# Redesigning a minibinder against a Helicobacter DUF386 family protein

Target sequence: MAIVTDFFSVKDSINANKNLQKVSDFLESLLLVESKSDFGAFSKNDFKKNKRVDLDNGIFAILQTYGLKKEKDAFFETHRKYVDFQLTLKGAEGFLLGDSKLFKVKKEYNDERDLIVYKRGLCVHRIFSVAGTLCVFLPCDVHAGGIKFSDLDSGLSKKDSKKVYKVVVKIPIDLVDFKI

Starting binder: GKENFTDADAKELKGDLHRLTRESRGADKDPELMKALREFKKRYRDFMFAFLIKDKSLSKKERNKKLNKLYDKAMKALKKLREALERWKRKNQ

Structure prediction before any mutation:
């Protein structure tokens, strides 16, 4: 079950889990804005190169930036070993979501990439992630990111609608206790 | 200089950030206070990234030297922010 929320609305809940305190602090620090650098110690080139940042407890983050793509080019995926905490830092992107039971596997699990690829299935959710939006994807959450929805779905400037800057935090599944 | 930074040290500095950010609400028109707040946020972020990120290219001694330098800059910015906040509060009693 995916969680889509403003990060500051759940910051304290994440911080209450001692395994995730550094994740909460890292994400908060990325969202602090200052005029000289948008991302603190990280440059835009760090995002262009998909810089990996190692945190504690086997947790790592990947800095990313990319242009948005048409819905027909959506790439549907899940991960088995990690939970995704995806935080949009600048710009925006669309996501197509659905439970893995609603999709057929296109490429079986790749252990090196921690990746299952799916054929397009029933996308029950279409969400727009803006700066400060946190998306939490569990192994059952098929997601396709980087989607450009129509201009009618966005109140963003044309500049902000062209690309996204984000961080994907990969958290070993055994460190996260999700109860429904 | 500290020989080791702990989670408690980082938590204390985070508490300062949250408290002083709250106390600075409503001071959007005071350029001195806003500049001091931005500087403290910048120095806080630099320290926190160095504290939170594992960098295997640094020895323990090198990492601790880096953390002390960043912490000292954060503490200097914090002092200036406290002073600017005190001046603003006096103007707006």
């Amino acid at each position: 079950m995916a969680i889509v929320t403003d990060f500051f609305s759940v910051k304290d809940s994440i911080n209450a889990n001692k395994n995730l305190q550094k994740v909460s602090d890292f994400l908060e620090s990325l969202l602090l804005v200052e005029s000289k650098s948008d991302f603190g110690a990280f440059s835009k080139n760090d995002f262009k190169k998909n810089k990996r940042v190692d945190l504690d407890n086997g947790i790592f983050a990947i800095l990313q930036t990319y242009g948005l793509k048409k819905e027909k080019d959506a790439f549907f995926e899940t991960h088995r070993k990690y939970v995704d905490f995806q935080l949009t830092l600048k710009g925006a992107e669309g996501f197509l979501l659905g439970d893995s039971k609603l999709f057929k596997v296109k490429k079986e699990y790749n252990d090196e990439r921690d990746l299952i690829v799916y054929k397009r299935g029933l996308c029950v959710h279409r969400i727009f992630s803006v700066a400060g939006t946190l998306c939490v994807f569990l192994p059952c959450d098929v997601h396709a990111g980087g989607i450009k929805f129509s201009d009618l779905d966005s109140g963003l400037s044309k500049k902000d609608s062209k690309k996204v800057y984000k961080v994907v935090v990969k958290i070993p599944i055994d460190l996260v206790d999700f109860k429904i | 200089g500290k020989e080791n930074f702990t989670d408690a040290d980082a938590k204390e500095l985070k508490g300062d950030l949250h408290r002083l950010t709250r106390e600075s609400r409503g001071a959007d028109k005071d350029p001195e206070l806003m500049k001091a707040l931005r500087e403290f946020k910048k120095r806080y972020r630099d320290f926190m990234f160095a504290f939170l990120i594992k960098d295997k290219s640094l020895s323990k001694k090198e990492r601790n030297k880096k953390l002390n330098k960043l912490y000292d800059k954060a503490m200097k910015a914090l002092k200036k922010l406290r002073e600017a906040l005190e001046r603003w509060k006096r103007k707006n009693q």

No experiment stands behind the structures or binding outcomes here; all are predictions.

## Round 1: Y44M + D46V + I53F

In the binder's second helix, Tyr44 rests on target Leu32, while Asp46 has no lasting contact. Ile53, in the following loop, nestles against target Phe26, Phe42 and Val53. Honestly, the triple mutant looks like a big step backward in predicted binding.

No reliable bound structure emerges. Phenylalanine may crowd the space that isoleucine fills, but any of the changes could be responsible. The starting design remains the current lead.

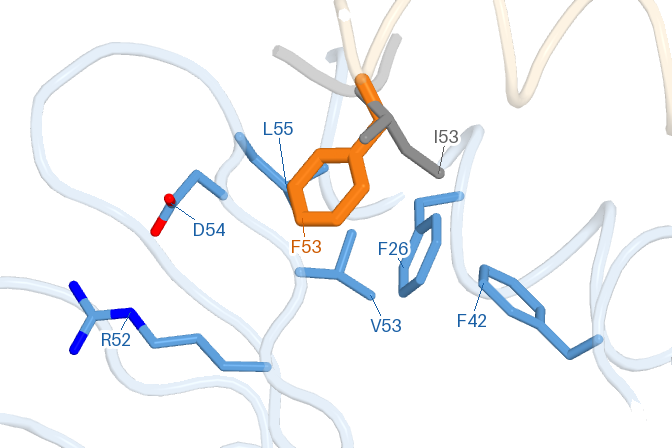
I53F near target Phe26, Phe42 and Val53, with the old side chain gray, the new one orange and target residues blue. Throughout, dashed lines are the polar contacts of just the one model drawn; a bond that most other predictions lack is treated as absent in the text.

## Round 2: R45Y

Binder Arg45, in helix 2, lies against target Ser29, Leu32 and Gly40 and hydrogen-bonds to the Leu32 backbone. Regarding the target, R45Y is predicted to be a worse binder than the current lead.

The binder docks differently, with Tyr45 touching target Ile3, Thr5 and Val10 and hydrogen-bonding to Thr5. Arginine's long reach and polar tip probably help secure the original placement, so Arg45 stays.

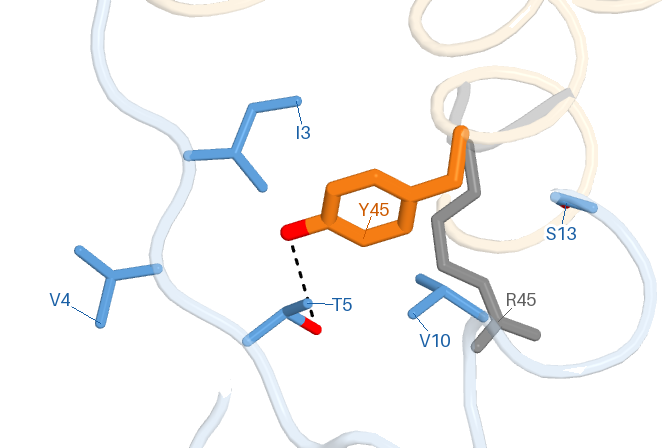
R45Y with target Ile3, Thr5 and Val10.

## Round 3: L17F + K41Q + I53L

Binder Leu17 in helix 1 only grazes target Leu32, which Lys41 in helix 2 leans on. Ile53 occupies its hydrophobic patch. Versus the current lead, this variant is predicted to be much the weaker binder.

It has no dependable pose and is dropped. Leucine branches differently from isoleucine and may fit poorly, though its effect is not isolated.

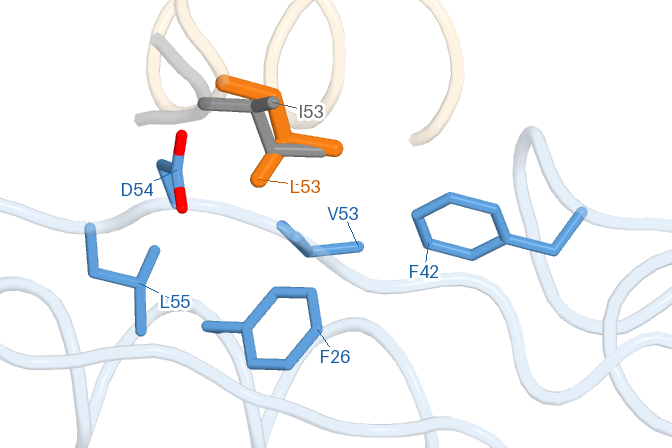
I53L near target Phe26, Phe42 and Val53.

## Round 4: K54N

Binder Lys54, in the loop, forms a backbone-to-backbone hydrogen bond with target Asp54, lies along Asp54, Leu55 and Asp56, and makes a salt bridge with Asp56. It would seem that K54N leaves predicted affinity higher.

Asn54 keeps the backbone bond and contact with Asp54 and now hydrogen-bonds to Asp56, while binder Arg45 stops packing against Leu32. A short polar side chain may cost less to hold still than flexible lysine, offsetting the lost salt bridge. This becomes the current lead.

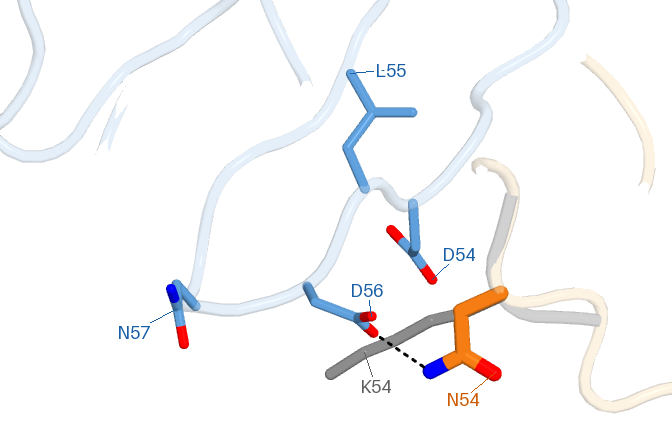
K54N beside target Asp54, Leu55 and Asp56.

## Round 5: R45M

Binder Arg45 now touches target Ser29 and Gly40, bonds to the Leu32 backbone and pairs with Asp38. Honestly, R45M looks like a major setback in the predictions.

No convincing complex forms, and the change is discarded. Methionine mimics arginine's greasy stem but lacks its charged, hydrogen-bonding tip. Together with the tyrosine result, this suggests the tip matters.

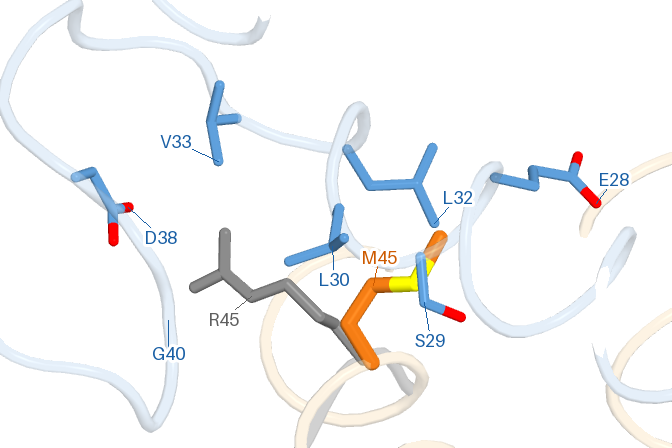
R45M near target Ser29, Leu32, Asp38 and Gly40.

## Round 6: R45M + F49W + I53S

Besides Arg45 and Ile53, this round alters binder Phe49 in helix 2, which contacts target Phe26, Ser29, Leu30 and Phe42. The variant is predicted to bind the target far worse than the current lead.

Its placement is unresolved, and it is set aside. R45M alone already did this, so little can be learned about the bulkier tryptophan or the small, polar serine.

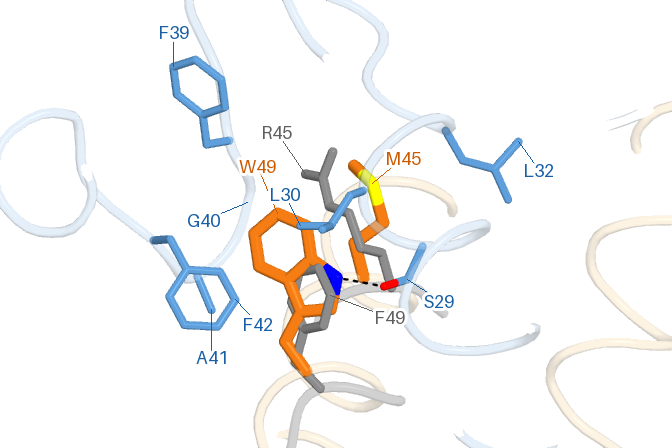
F49W and R45M near target Ser29, Leu30, Leu32 and Phe42.

## Round 7: E3P + K29D + R38K

Binder loop residues Glu3 and Lys29 have no persistent target contact, while Arg38 in helix 2 touches target Glu34. Versus the current lead, this variant is probably the stronger binder, going by the prediction.

None of the new residues holds a steady contact, so the interface does not explain the gain. Effects on the binder's own shape are possible. All three changes are carried forward.

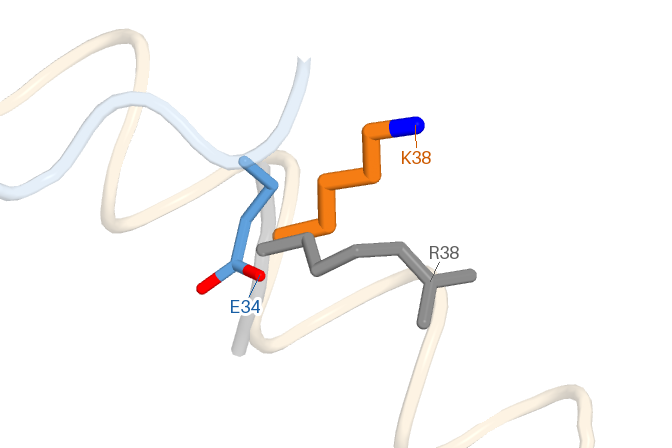
R38K near target Glu34.

## Round 8: A8S + P31K + F49L

Binder Ala8 in helix 1 and Pro31 in helix 2 make no regular target contact. Phe49 sits against target Phe26, Ser29, Leu30 and Phe42. It would seem that these changes raise predicted affinity.

Leu49 keeps those contacts except Phe42, and Ser8 and Lys31 gain none. Binder Arg45 settles back onto target Leu32, while Met48 leaves target Asp25. A smaller hydrophobic residue may let the helix seat better, but the credit is shared. This is the new current lead.

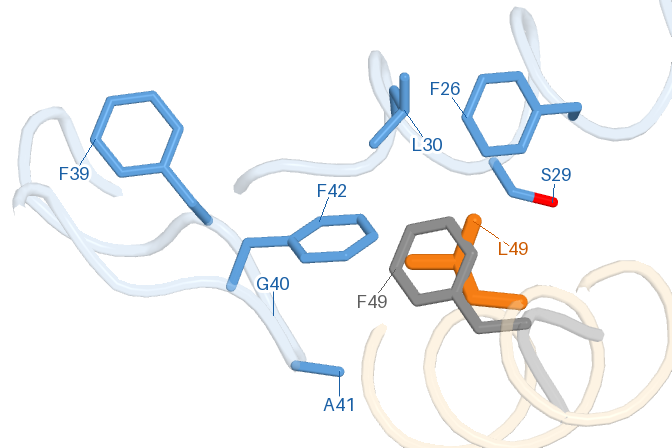
F49L among target Phe26, Ser29, Leu30 and Phe42.

## Round 9: K41Y + L49Y + N54K

Binder Lys41 touches target Leu32, Leu49 covers Phe26, Ser29 and Leu30, and Asn54 bonds to Asp54 and Asp56. Honestly, this mutant looks like a large step backward in modelled binding.

Tyr41 keeps Leu32. Tyr49 additionally reaches target Gly40, Ala41 and Phe42 and bonds to the Phe39 backbone. Lys54 keeps its backbone bond but makes no salt bridge with Asp56. Undoing K54N plausibly contributes, and the broader contacts do not compensate. None of the changes is kept.

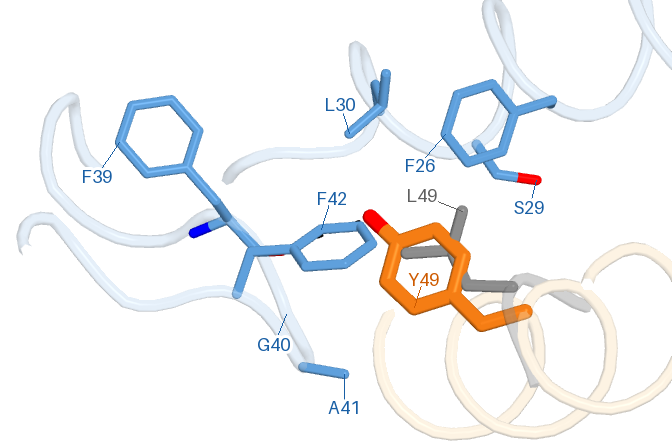
L49Y with target Phe26, Leu30, Phe39 and Phe42.

## Round 10: K38Y

In the current lead, binder Lys38 does touch target Glu34. K38Y is predicted to bind the target about as well as that design.

Tyr38 rests on target Val33 instead, and binder Arg45 trades packing on Leu32 for a bond to the target's Asp38 backbone. These exchanges may cancel out. Lys38 stays.

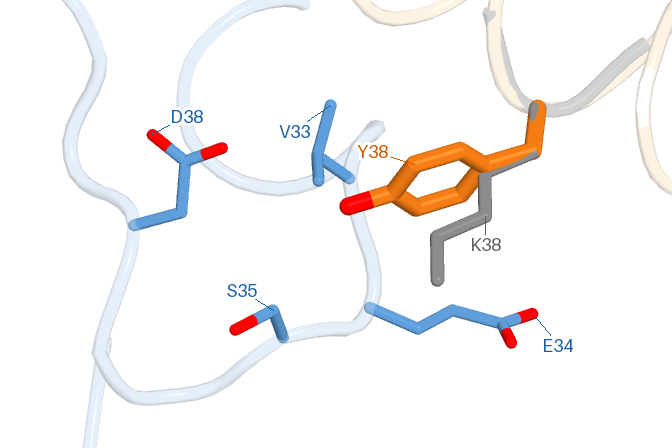
K38Y near target Val33 and Glu34.

## Round 11: K38R

Binder Lys38, beside target Glu34, reverts to arginine. Versus the current lead, K38R is predicted to be about an equally good binder.

Arg38 only brushes Glu34, and binder Arg45 gains a bond to the target's Leu32 backbone. Position 38 seems tolerant, which suggests R38K was not the main source of the gain in round 7. The lead is unchanged.

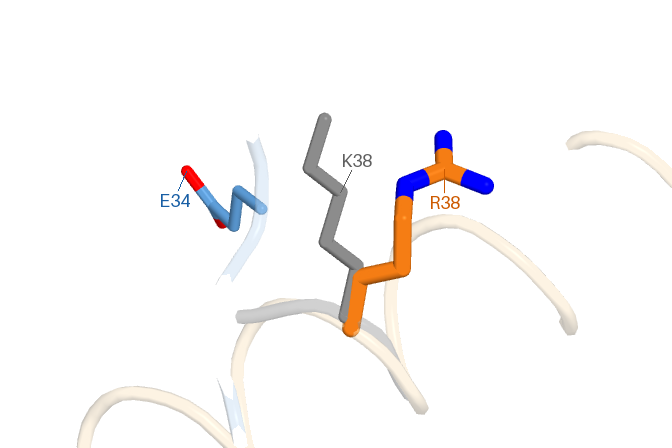
K38R near target Glu34.

## Round 12: A10V

Binder Ala10, in helix 1, has no sustained contact with the target. It would seem that A10V leaves predicted affinity about where it was.

Val10 makes none either, which probably explains the tie, although a salt bridge appears between binder Lys56 and target Asp54. The change is not adopted.

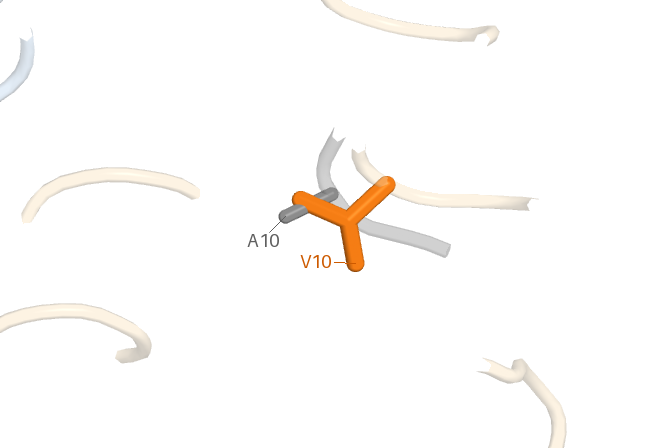
A10V, with no target residue close enough to draw.

## Round 13: K14Y + I53M + K80E

Binder Lys14 in helix 1 forms a salt bridge with target Asp25, and Ile53 meets Phe26, Phe42 and Val53. Lys80 in helix 3 has no stable contact. Honestly, the predictions make this mutant look far worse.

No trustworthy pose is found, and the lead stands. Losing the charge pair and replacing compact isoleucine with flexible methionine are both plausible causes.

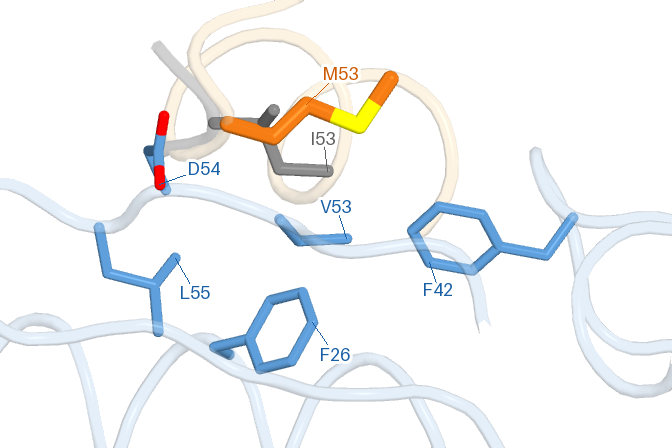
I53M near target Phe26, Phe42 and Val53.

## Round 14: H18E + M48N + I53Y

Binder His18 in helix 1 hydrogen-bonds to target Glu28, Met48 in helix 2 skims Ser29, and Ile53 fills its usual patch. Regarding the target, this variant is a much worse predicted binder than the current lead.

Glu18 puts a negative charge beside Glu28. Asn48 bonds to target Asp25 and Ser29, while Tyr53 loses Phe26 and bonds to target Lys51. Binder Asn54 loses its backbone bond to Asp54. Repulsion and a displaced loop probably outweigh the new polar contacts, and the variant is dropped.

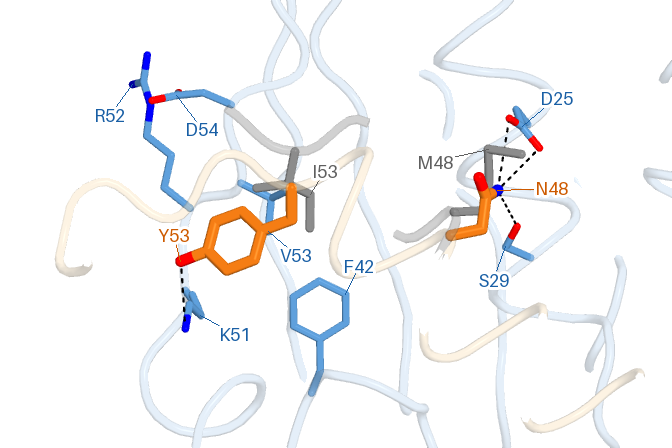
I53Y and M48N with target Asp25, Ser29, Phe42, Lys51 and Val53.

## Round 15: K41G + K42G + L52M

In binder helix 2, Lys41 leans on target Leu32, Lys42 has no steady partner, and Leu52 lies against Lys22, Asp25 and Phe26. Versus the current lead, this variant is expected to be much the weaker binder.

Met52 keeps those contacts, but Gly41 and Gly42 scarcely reach the target, and binder Arg45 loses its salt bridge with Asp38. Adjacent glycines may loosen the helix as well as removing packing. The lead is retained.

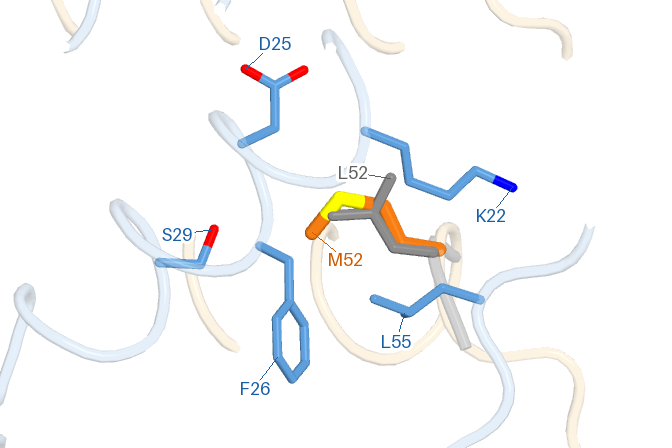
L52M against target Lys22, Asp25 and Phe26.

## Round 16: H18E + L49F + M75K

Binder His18 bonds to target Glu28, and Leu49 touches Phe26, Ser29 and Leu30. Met75 in helix 3 has no consistent contact. It would seem that these changes leave predicted affinity far lower.

Glu18 pairs with target Lys11 but again sits near Glu28. Phe49 adds target Ala41 and Phe42, while Lys75 gains no partner. Like-charge repulsion is a likely contributor, though H18E is never tested alone. The variant is not kept.

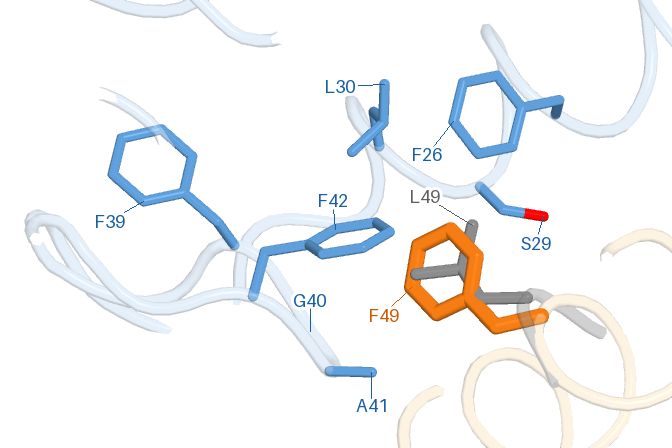
L49F among target Phe26, Leu30, Ala41 and Phe42.

## What this target wants from a binder

The best design comes from round 8 and carries E3P + A8S + K29D + P31K + R38K + F49L + K54N. It is predicted to bind far better than the starting design, with a confidently modelled interface.

Final binder: GKPNFTDSDAKELKGDLHRLTRESRGADDDKELMKALKEFKKRYRDFMLAFLINDKSLSKKERNKKLNKLYDKAMKALKKLREALERWKRKNQ

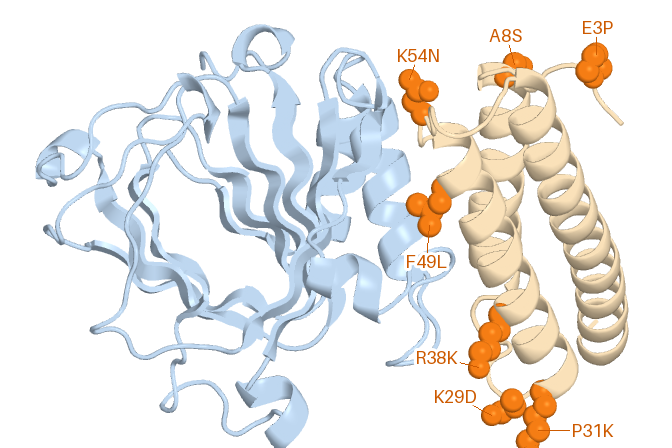
The final complex, with the target pale blue, the binder pale orange and side chains that differ from the start as orange spheres.

The predictions favor a hydrophobic center, with binder Leu49, Leu52 and Ile53 gathered around target Phe26, and Ile53 also reaching Phe42 and Val53. Every variant replacing Ile53 fares far worse, although each carries other changes. Binder Lys41 and Tyr44 cover target Leu32.

Around that center, they favor matched polar partners: binder Lys14 with target Asp25, His18 with Glu28, and Arg45 with Asp38. Binder Asn54 bonds to the backbone of target Asp54 and to Asp56. The evidence from single changes is clearest for arginine at 45 and asparagine at 54, while position 38 accepts lysine, arginine or tyrosine.

Replacing Arg45 with an uncharged residue is disfavored. Less certainly, so are an acid facing target Glu28, glycines within helix 2, and aromatic rings at position 49, where extra contact does not bring stronger predicted binding.